A tryptophan sits in a long loop of the target, followed closely by glycines, prolines and an aspartate, a stretch that offers a binder both flat rings and backbone to hydrogen-bond with. The target is argininosuccinate lyase from Rhodobacterales, possibly just one domain of it.

Target sequence: MKIELSALAALLAIAASGPAIAQERWVYVHNQGDLAIYTVQISHIDTPWPGPDLLGPTTIIQPGSYAFVEPRNHQDYCRFDVVIGYENGQDVTLWDLNLCELADIYVSESGATQVSY

Starting binder, a three-helix miniprotein of 71 residues: QSDFRIFQEIMNELQRDVKIEGEDGPGARKYRAAVEWIRENGYDYDELYDLADEDVPGFDLDAFQAAVAAA

Backbone model:
Amino acid sequence: MKIELSALAALLAIAASGPAIAQERWVYVHNQGDLAIYTVQISHIDTPWPGPDLLGPTTIIQPGSYAFVEPRNHQDYCRFDVVIGYENGQDVTLWDLNLCELADIYVSESGATQVSY
Amino acid sequence: QSDFRIFQEIMNELQRDVKIEGEDGPGARKYRAAVEWIRENGYDYDELYDLADEDVPGFDLDAFQAAVAAA
């Protein structure tokens, strides 16, 4: 006749193995200052330079706004430095942030910084 | 300074120039030329931009810079 119950049990086993992507390093960068953010660079703490501008050619973070960014080459790393570049050429560096755990960076050109999880 | 760091610095500067000058400015023209050169030479733009290694066999930084300057 049929073994309909057995097929249903097999489907449940497959679903249990799917969503283990707790390694995302996407972070919200919130602009709490008065200057627009033009560039965001994220690099491993062991890398001697800040890396590519992750905002690309068309994204600017206006005062009071935010953007999602993700570090490149982030396989198995959690500790990063972040360089925030402003419209006037000023930079703010945020050292040794754990991007595996934090979700938000709030920053102003004065260097004032807050993070949340 | 490695060729690859110089490449990244040029691309970051062009991206910033697009933001300052707009899509019709000289920075945007040079940025588009840079991206086109990368594609025409068989590179993957995202892969090149992500390299942390200072040694990319066969990458011709001088030719890249000439293409950008000519745009």

Every structure here is computed, and every statement about binding is a prediction rather than a measurement.

The binder's first helix lies along that loop. Its R5 and Q8 meet the target's W49, its N12, Q15 and K19 gather around the target's D53, and its R16 and I20 rest on the target's Y38. From the second helix, Y31 touches the target's P57, while the third helix brings Y49 to the target's P52 and D50 to its R72. Each round edits the binder and compares it with the incumbent, the best design so far.

What happens with Q15R in the first helix and A52G in a loop?

Result: Predicted affinity falls steeply, and the variant cannot be placed reliably on the target. Q15 hydrogen-bonds to the target's D53 and lies against G56 and P57, whereas A52 only grazes the target's W49. Arginine might seem a natural partner for aspartate, but it may be too long here, and glycine may loosen the binder's loop.

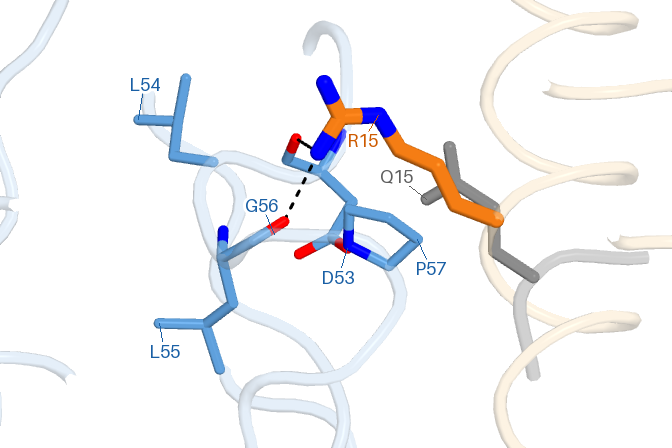
Q15R beside target residues D53 to P57, with the old side chain gray, the new one orange and the target's residues blue. Throughout, dashed lines are the polar contacts of just the one model drawn; only those that persist from model to model count as bonds in the text.

How does the binder fare with Q15E and, in the third helix, D50V?

Result: The modelled interface deteriorates badly. E15 keeps glutamine's packing but puts a negative charge beside the target's D53, and V50 gives up the salt bridge to the target's R72. Both changes are plausibly costly. The binder's Y49 also loses its hydrogen bond to the D53 backbone.

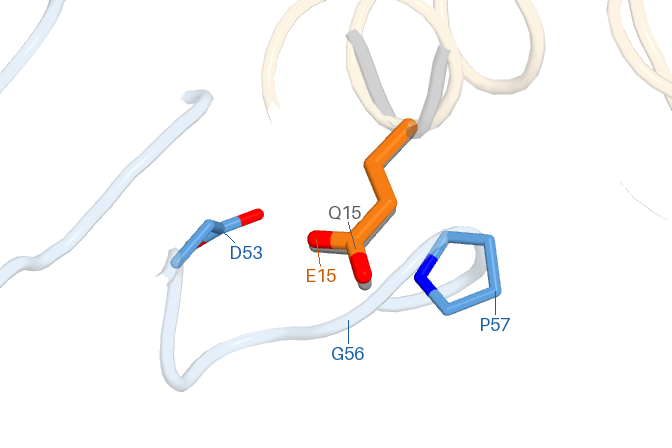
Q15E with the target's D53, G56 and P57.

What about Y31I in the second helix, together with A52S?

Result: The pair comes out behind in the prediction. The binder shifts on the target, I31 loses the contact that tyrosine makes with the target's P57, and S52 finds no lasting partner. Aromatic rings pack well on proline, and isoleucine may lack the reach to substitute.

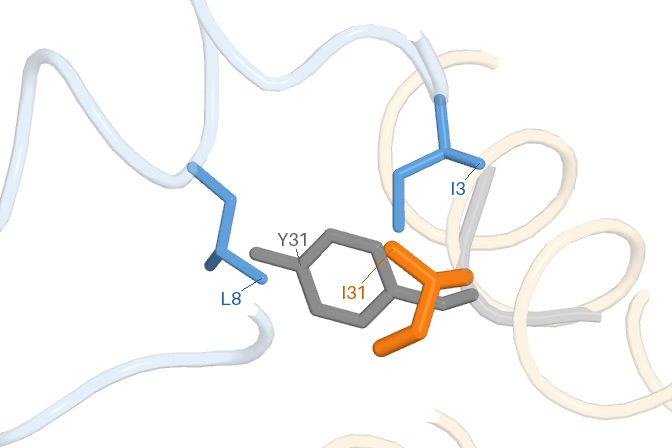
Y31I with the target's I3 and L8, the old binder laid onto the new pose.

Suppose the first helix takes N12G and Q15L?

Result: This is expected to reduce affinity greatly, and no dependable pose emerges. In the incumbent, N12 hydrogen-bonds to the target's backbone at G51 and D53, and Q15 also bonds to D53. Neither replacement has a side chain that can do so, and glycine tends to destabilize helices as well.

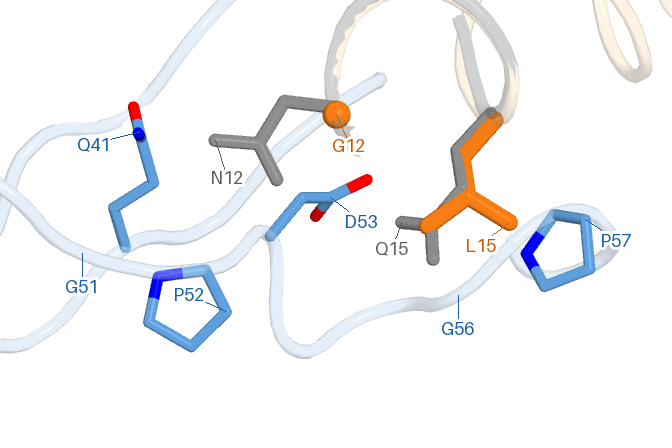
N12G and Q15L near the target's G51, P52, D53, G56 and P57, the variant laid onto the earlier pose.

What do K19F and D50A do?

Result: The variant falls far behind in the prediction, with its placement uncertain. K19 forms a salt bridge with the target's D53 and hydrogen-bonds to the backbone of Y38, G56 and T59, a pocket well suited to an ammonium group. Phenylalanine offers neither charge nor donors. Alanine also removes the charge facing the target's R72, so the blame cannot be divided.

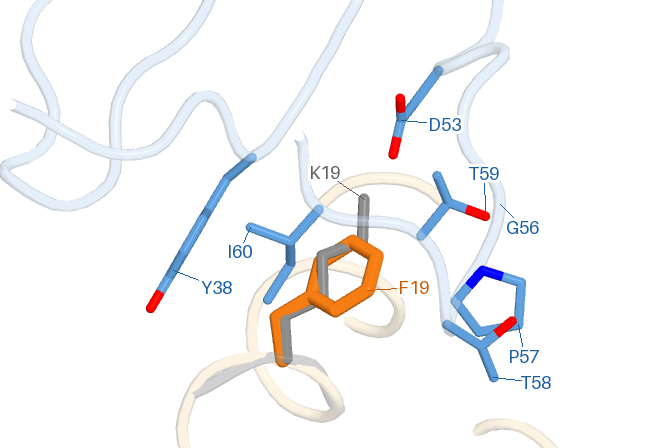
K19F among the target's Y38, D53, G56, T59 and I60, the variant laid onto the earlier pose.

How do V18I in the first helix and Y49V in the third compare?

Result: The modelled interface improves, and this design becomes the incumbent. I18 only brushes the target's P57, where valine was packed. The binder's V49 still rests on the target's P52 but lacks tyrosine's hydrogen bond to the D53 backbone, which is evidently dispensable. These thinner contacts do not explain the gain.

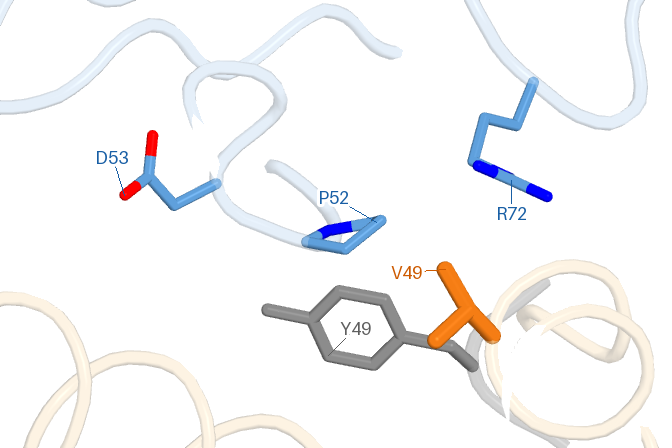
Y49V with the target's P52, D53 and R72.

Where do I18M and Y31R lead?

Result: Predicted affinity drops sharply, leaving no trustworthy pose. Both positions face the target's P57, the isoleucine loosely and the tyrosine directly. A flexible, charged arginine may be a poor stand-in for a ring against proline, though methionine could contribute too.

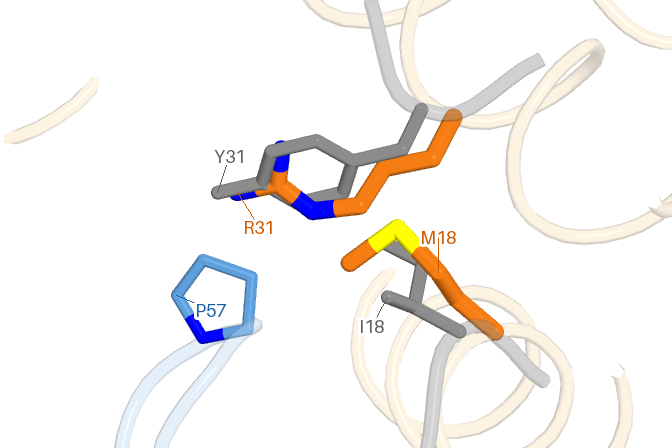
Y31R and I18M around the target's P57.

What follows from R5Q in the first helix, with D46E and V49L in the third?

Result: Predicted affinity rises, and all three edits are carried forward. Q5 packs on the target's W49 as arginine did. E46 keeps a backbone hydrogen bond to the target's R72 and adds a salt bridge, while L49 now touches R72 as well as P52. Fuller engagement of that arginine is a plausible reason, but no edit is tested alone.

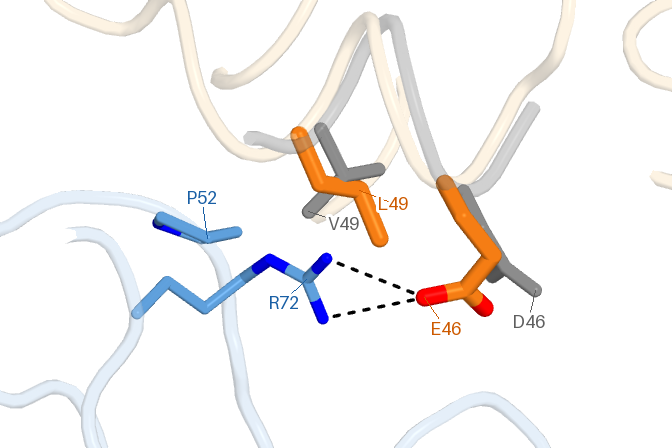
V49L and D46E with the target's P52 and R72.

What if the first helix now receives Q5V and R16D?

Result: The modelled interface deteriorates. V5 still lies on the target's W49, but D16 scarcely reaches Y38 and loses arginine's hydrogen bonds to the target's backbone at Y86 and E87. A short acid cannot donate those bonds, which probably matters. The binder's Q15 also trades its bonds with D53 for one to the target's G56.

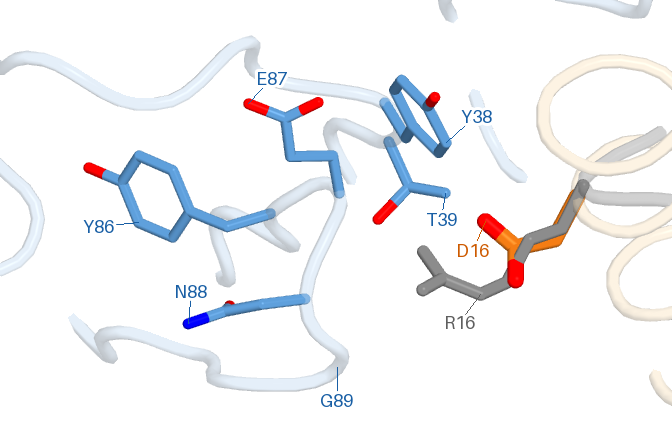
R16D near the target's Y38, T39, Y86 and E87.

How do E9R and Q15S, both in the first helix, turn out?

Result: Together they are expected to reduce affinity. E9 packs on the target's W49, which R9 hardly meets. S15 hydrogen-bonds to the target's G56 backbone and still touches P57, but no longer bonds to D53. Looser coverage of the loop at either place could account for the loss.

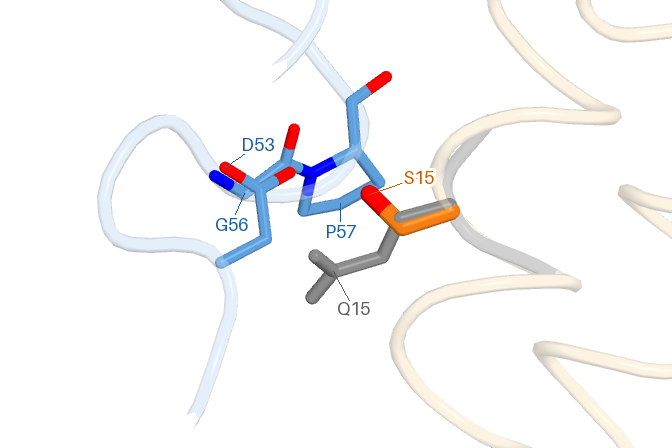
Q15S with the target's D53, G56 and P57.

What is the effect of I20Y combined with Y31I?

Result: The design comes out far behind in the prediction and has no well-defined pose. In the incumbent, I20 only skims the target's Y38, and tyrosine may be too bulky there. Y31I again removes the ring from the target's P57, and this second setback hints that the ring matters.

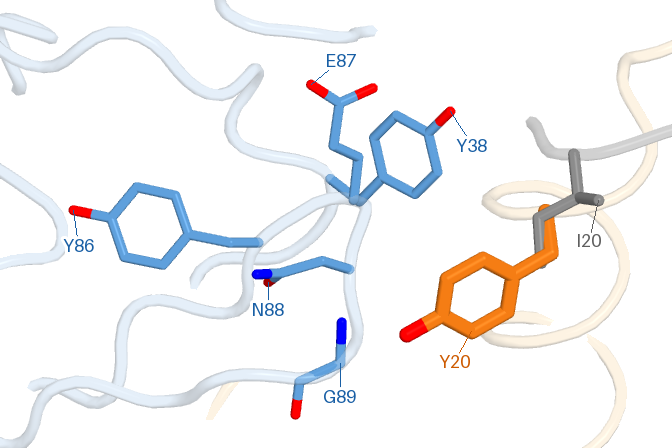
I20Y near the target's Y38 and Y86 to G89, the variant laid onto the earlier pose.

What comes of Q8H in the first helix and V35L in the second?

Result: This pair comes out ahead in the prediction and becomes the incumbent. H8 packs on the target's W49, as glutamine did, and position 35 has no persistent target contact before or after. Histidine's ring may suit the tryptophan, or leucine may steady the binder's helices, but the contacts do not settle it. The binder's Q15 loses its hydrogen bonds to the target's D53, so these are apparently not essential.

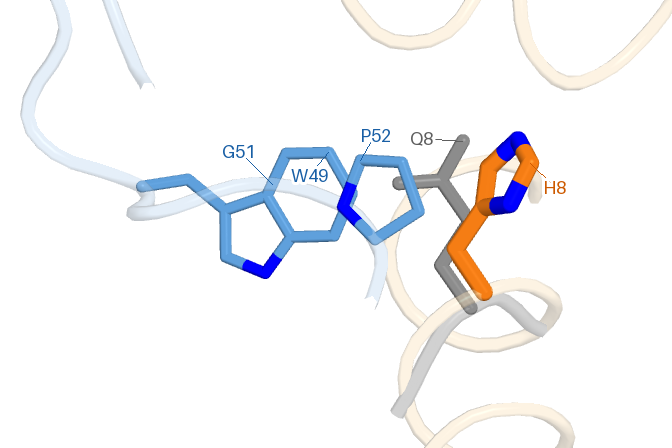
Q8H with the target's W49, G51 and P52.

What happens when E9R and Q15S return, joined by G27A in the second helix?

Result: Predicted affinity falls. E9 now both packs on and hydrogen-bonds to the target's W49, and R9 does neither. S15 again bonds to the target's G56, while the binder's K19 loses its salt bridge to D53. Position 27 makes no regular contact with the target, and alanine there does not rescue the pair.

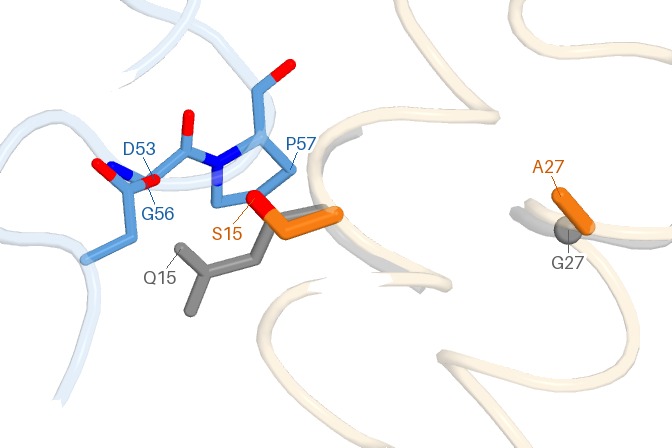
Q15S and G27A, shown with the target's D53, G56 and P57.

How does the incumbent respond to N12Q, R16W and E46D?

Result: The modelled interface deteriorates severely. Q12 touches the target's D53 but loses asparagine's backbone hydrogen bonds, suggesting that side-chain length matters as much as the amide. W16 packs on the target's Y38, T39 and E87 without reproducing arginine's hydrogen bonds. D46 keeps the salt bridge to the target's R72, so suspicion falls mainly on the other two edits.

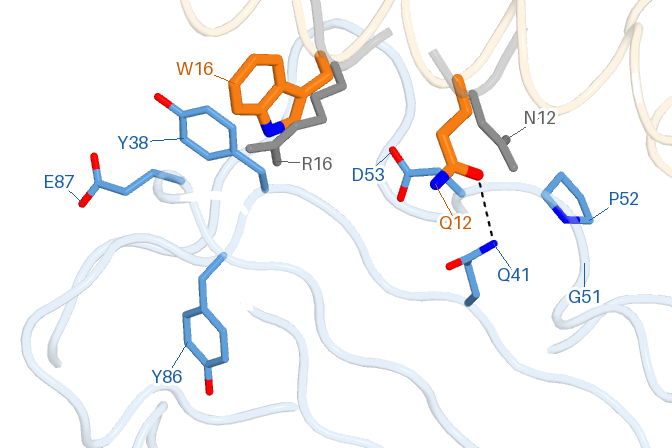
R16W and N12Q with the target's Y38, G51, P52, D53, Y86 and E87.

And with E9A, N12G and I20F along the first helix?

Result: A large loss of affinity is predicted. A9 still touches the target's W49 and F20 still touches its Y38, but the hydrogen bond to W49 is gone. G12 gives up the bonds to the target's G51 and D53, and the binder's R16 loses its bond to E87. Once again, the damage probably lies in lost hydrogen bonds.

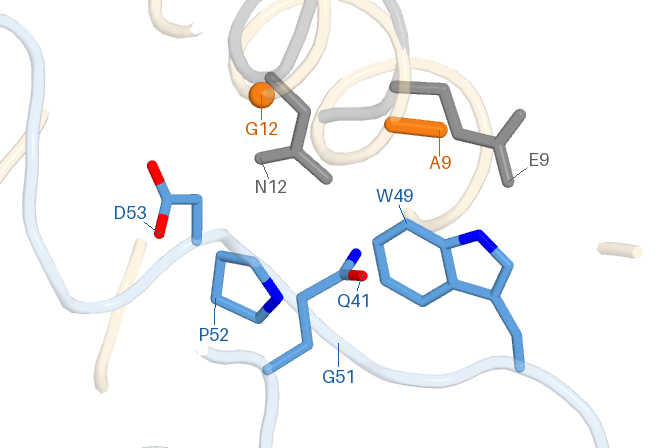
N12G and E9A with the target's W49, G51, P52 and D53.

What do Q5E and R16M bring?

Result: The variant comes out behind in the prediction. E5 keeps the contact with the target's W49. M16 packs on the target's Y38 but cannot bond to the backbone of Y86 and E87, and the binder's I20 loses touch with Y38. Like tryptophan, methionine suggests that packing alone does not replace arginine.

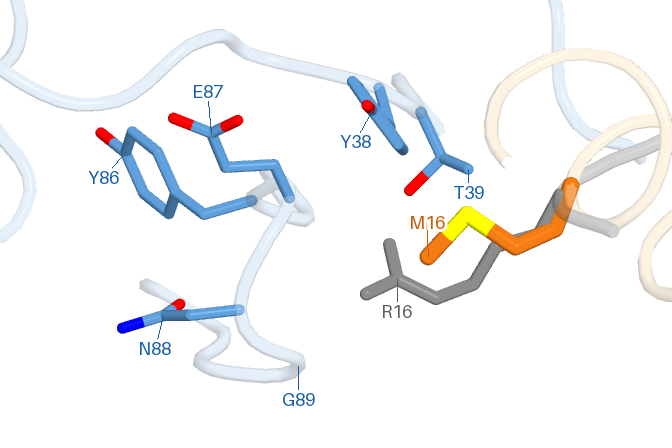
R16M near the target's Y38, Y86 and E87.

What if the lysine moves one helical turn, through Q15K and K19N?

Result: Predicted affinity falls a long way. K15 takes over the salt bridge to the target's D53 and the backbone bonds to Y38, G56 and T59, while N19 bonds to Y38. However, the binder shifts, and its N12 loses the bond to the target's G51 and the packing on P52 and D53. Filling the pocket from position 15 seems to pull the helix out of register.

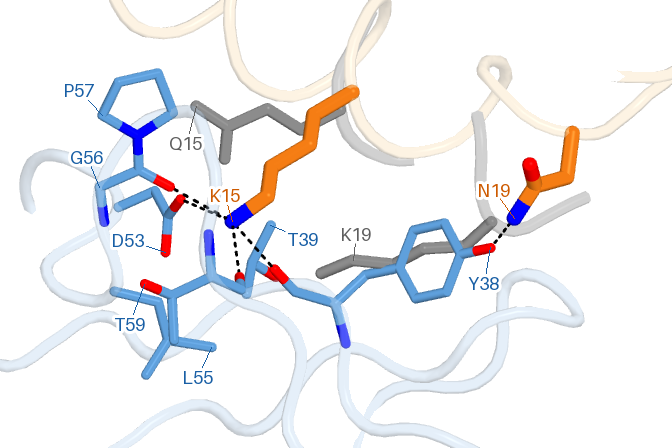
K19N and Q15K with the target's Y38, D53, G56 and T59, the old binder laid onto the new pose.

The best design overall is the one completed by Q8H and V35L. It differs from the start by R5Q, Q8H, V18I, V35L, D46E and Y49L, comes out far ahead of it in the prediction, and has a confidently modelled interface.

Final sequence: QSDFQIFHEIMNELQRDIKIEGEDGPGARKYRAALEWIRENGYDYEELLDLADEDVPGFDLDAFQAAVAAA

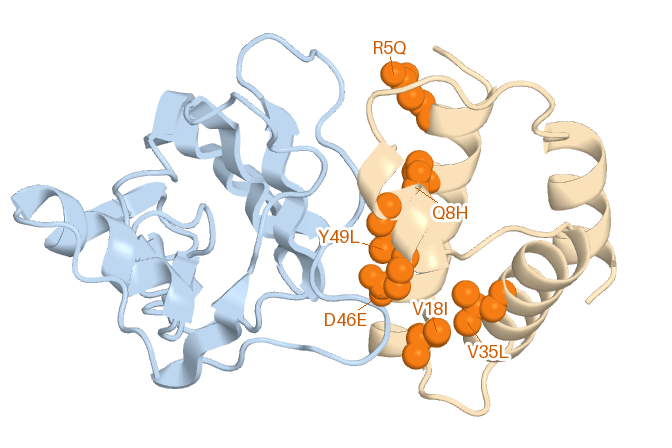
The whole final complex, with the target pale blue, the binder pale orange and the side chains that differ from the start as orange spheres.

What does this target want from a binder? Because edits came in groups, each preference is an inference. The predictions favor a polar core on the first helix: asparagine at 12 for the target's G51 and D53 backbone, lysine at 19 for the pocket around D53, and arginine at 16 to lie on Y38 and bond to Y86 and E87. They also favor glutamine at 15, against the target's G56 and P57.

Around that core, the predictions favor H8 and E9 on the target's W49, where position 5 keeps contact with every side chain tried, and a tyrosine at 31 on the target's P57. On the third helix, they favor leucine at 49 against the target's P52 and R72, with acids at 46 and 50 pairing with R72. They disfavor charge at 15, arginine at 9, aromatic bulk at 20, moving the lysine, and trading the core's hydrogen bonds for packing alone.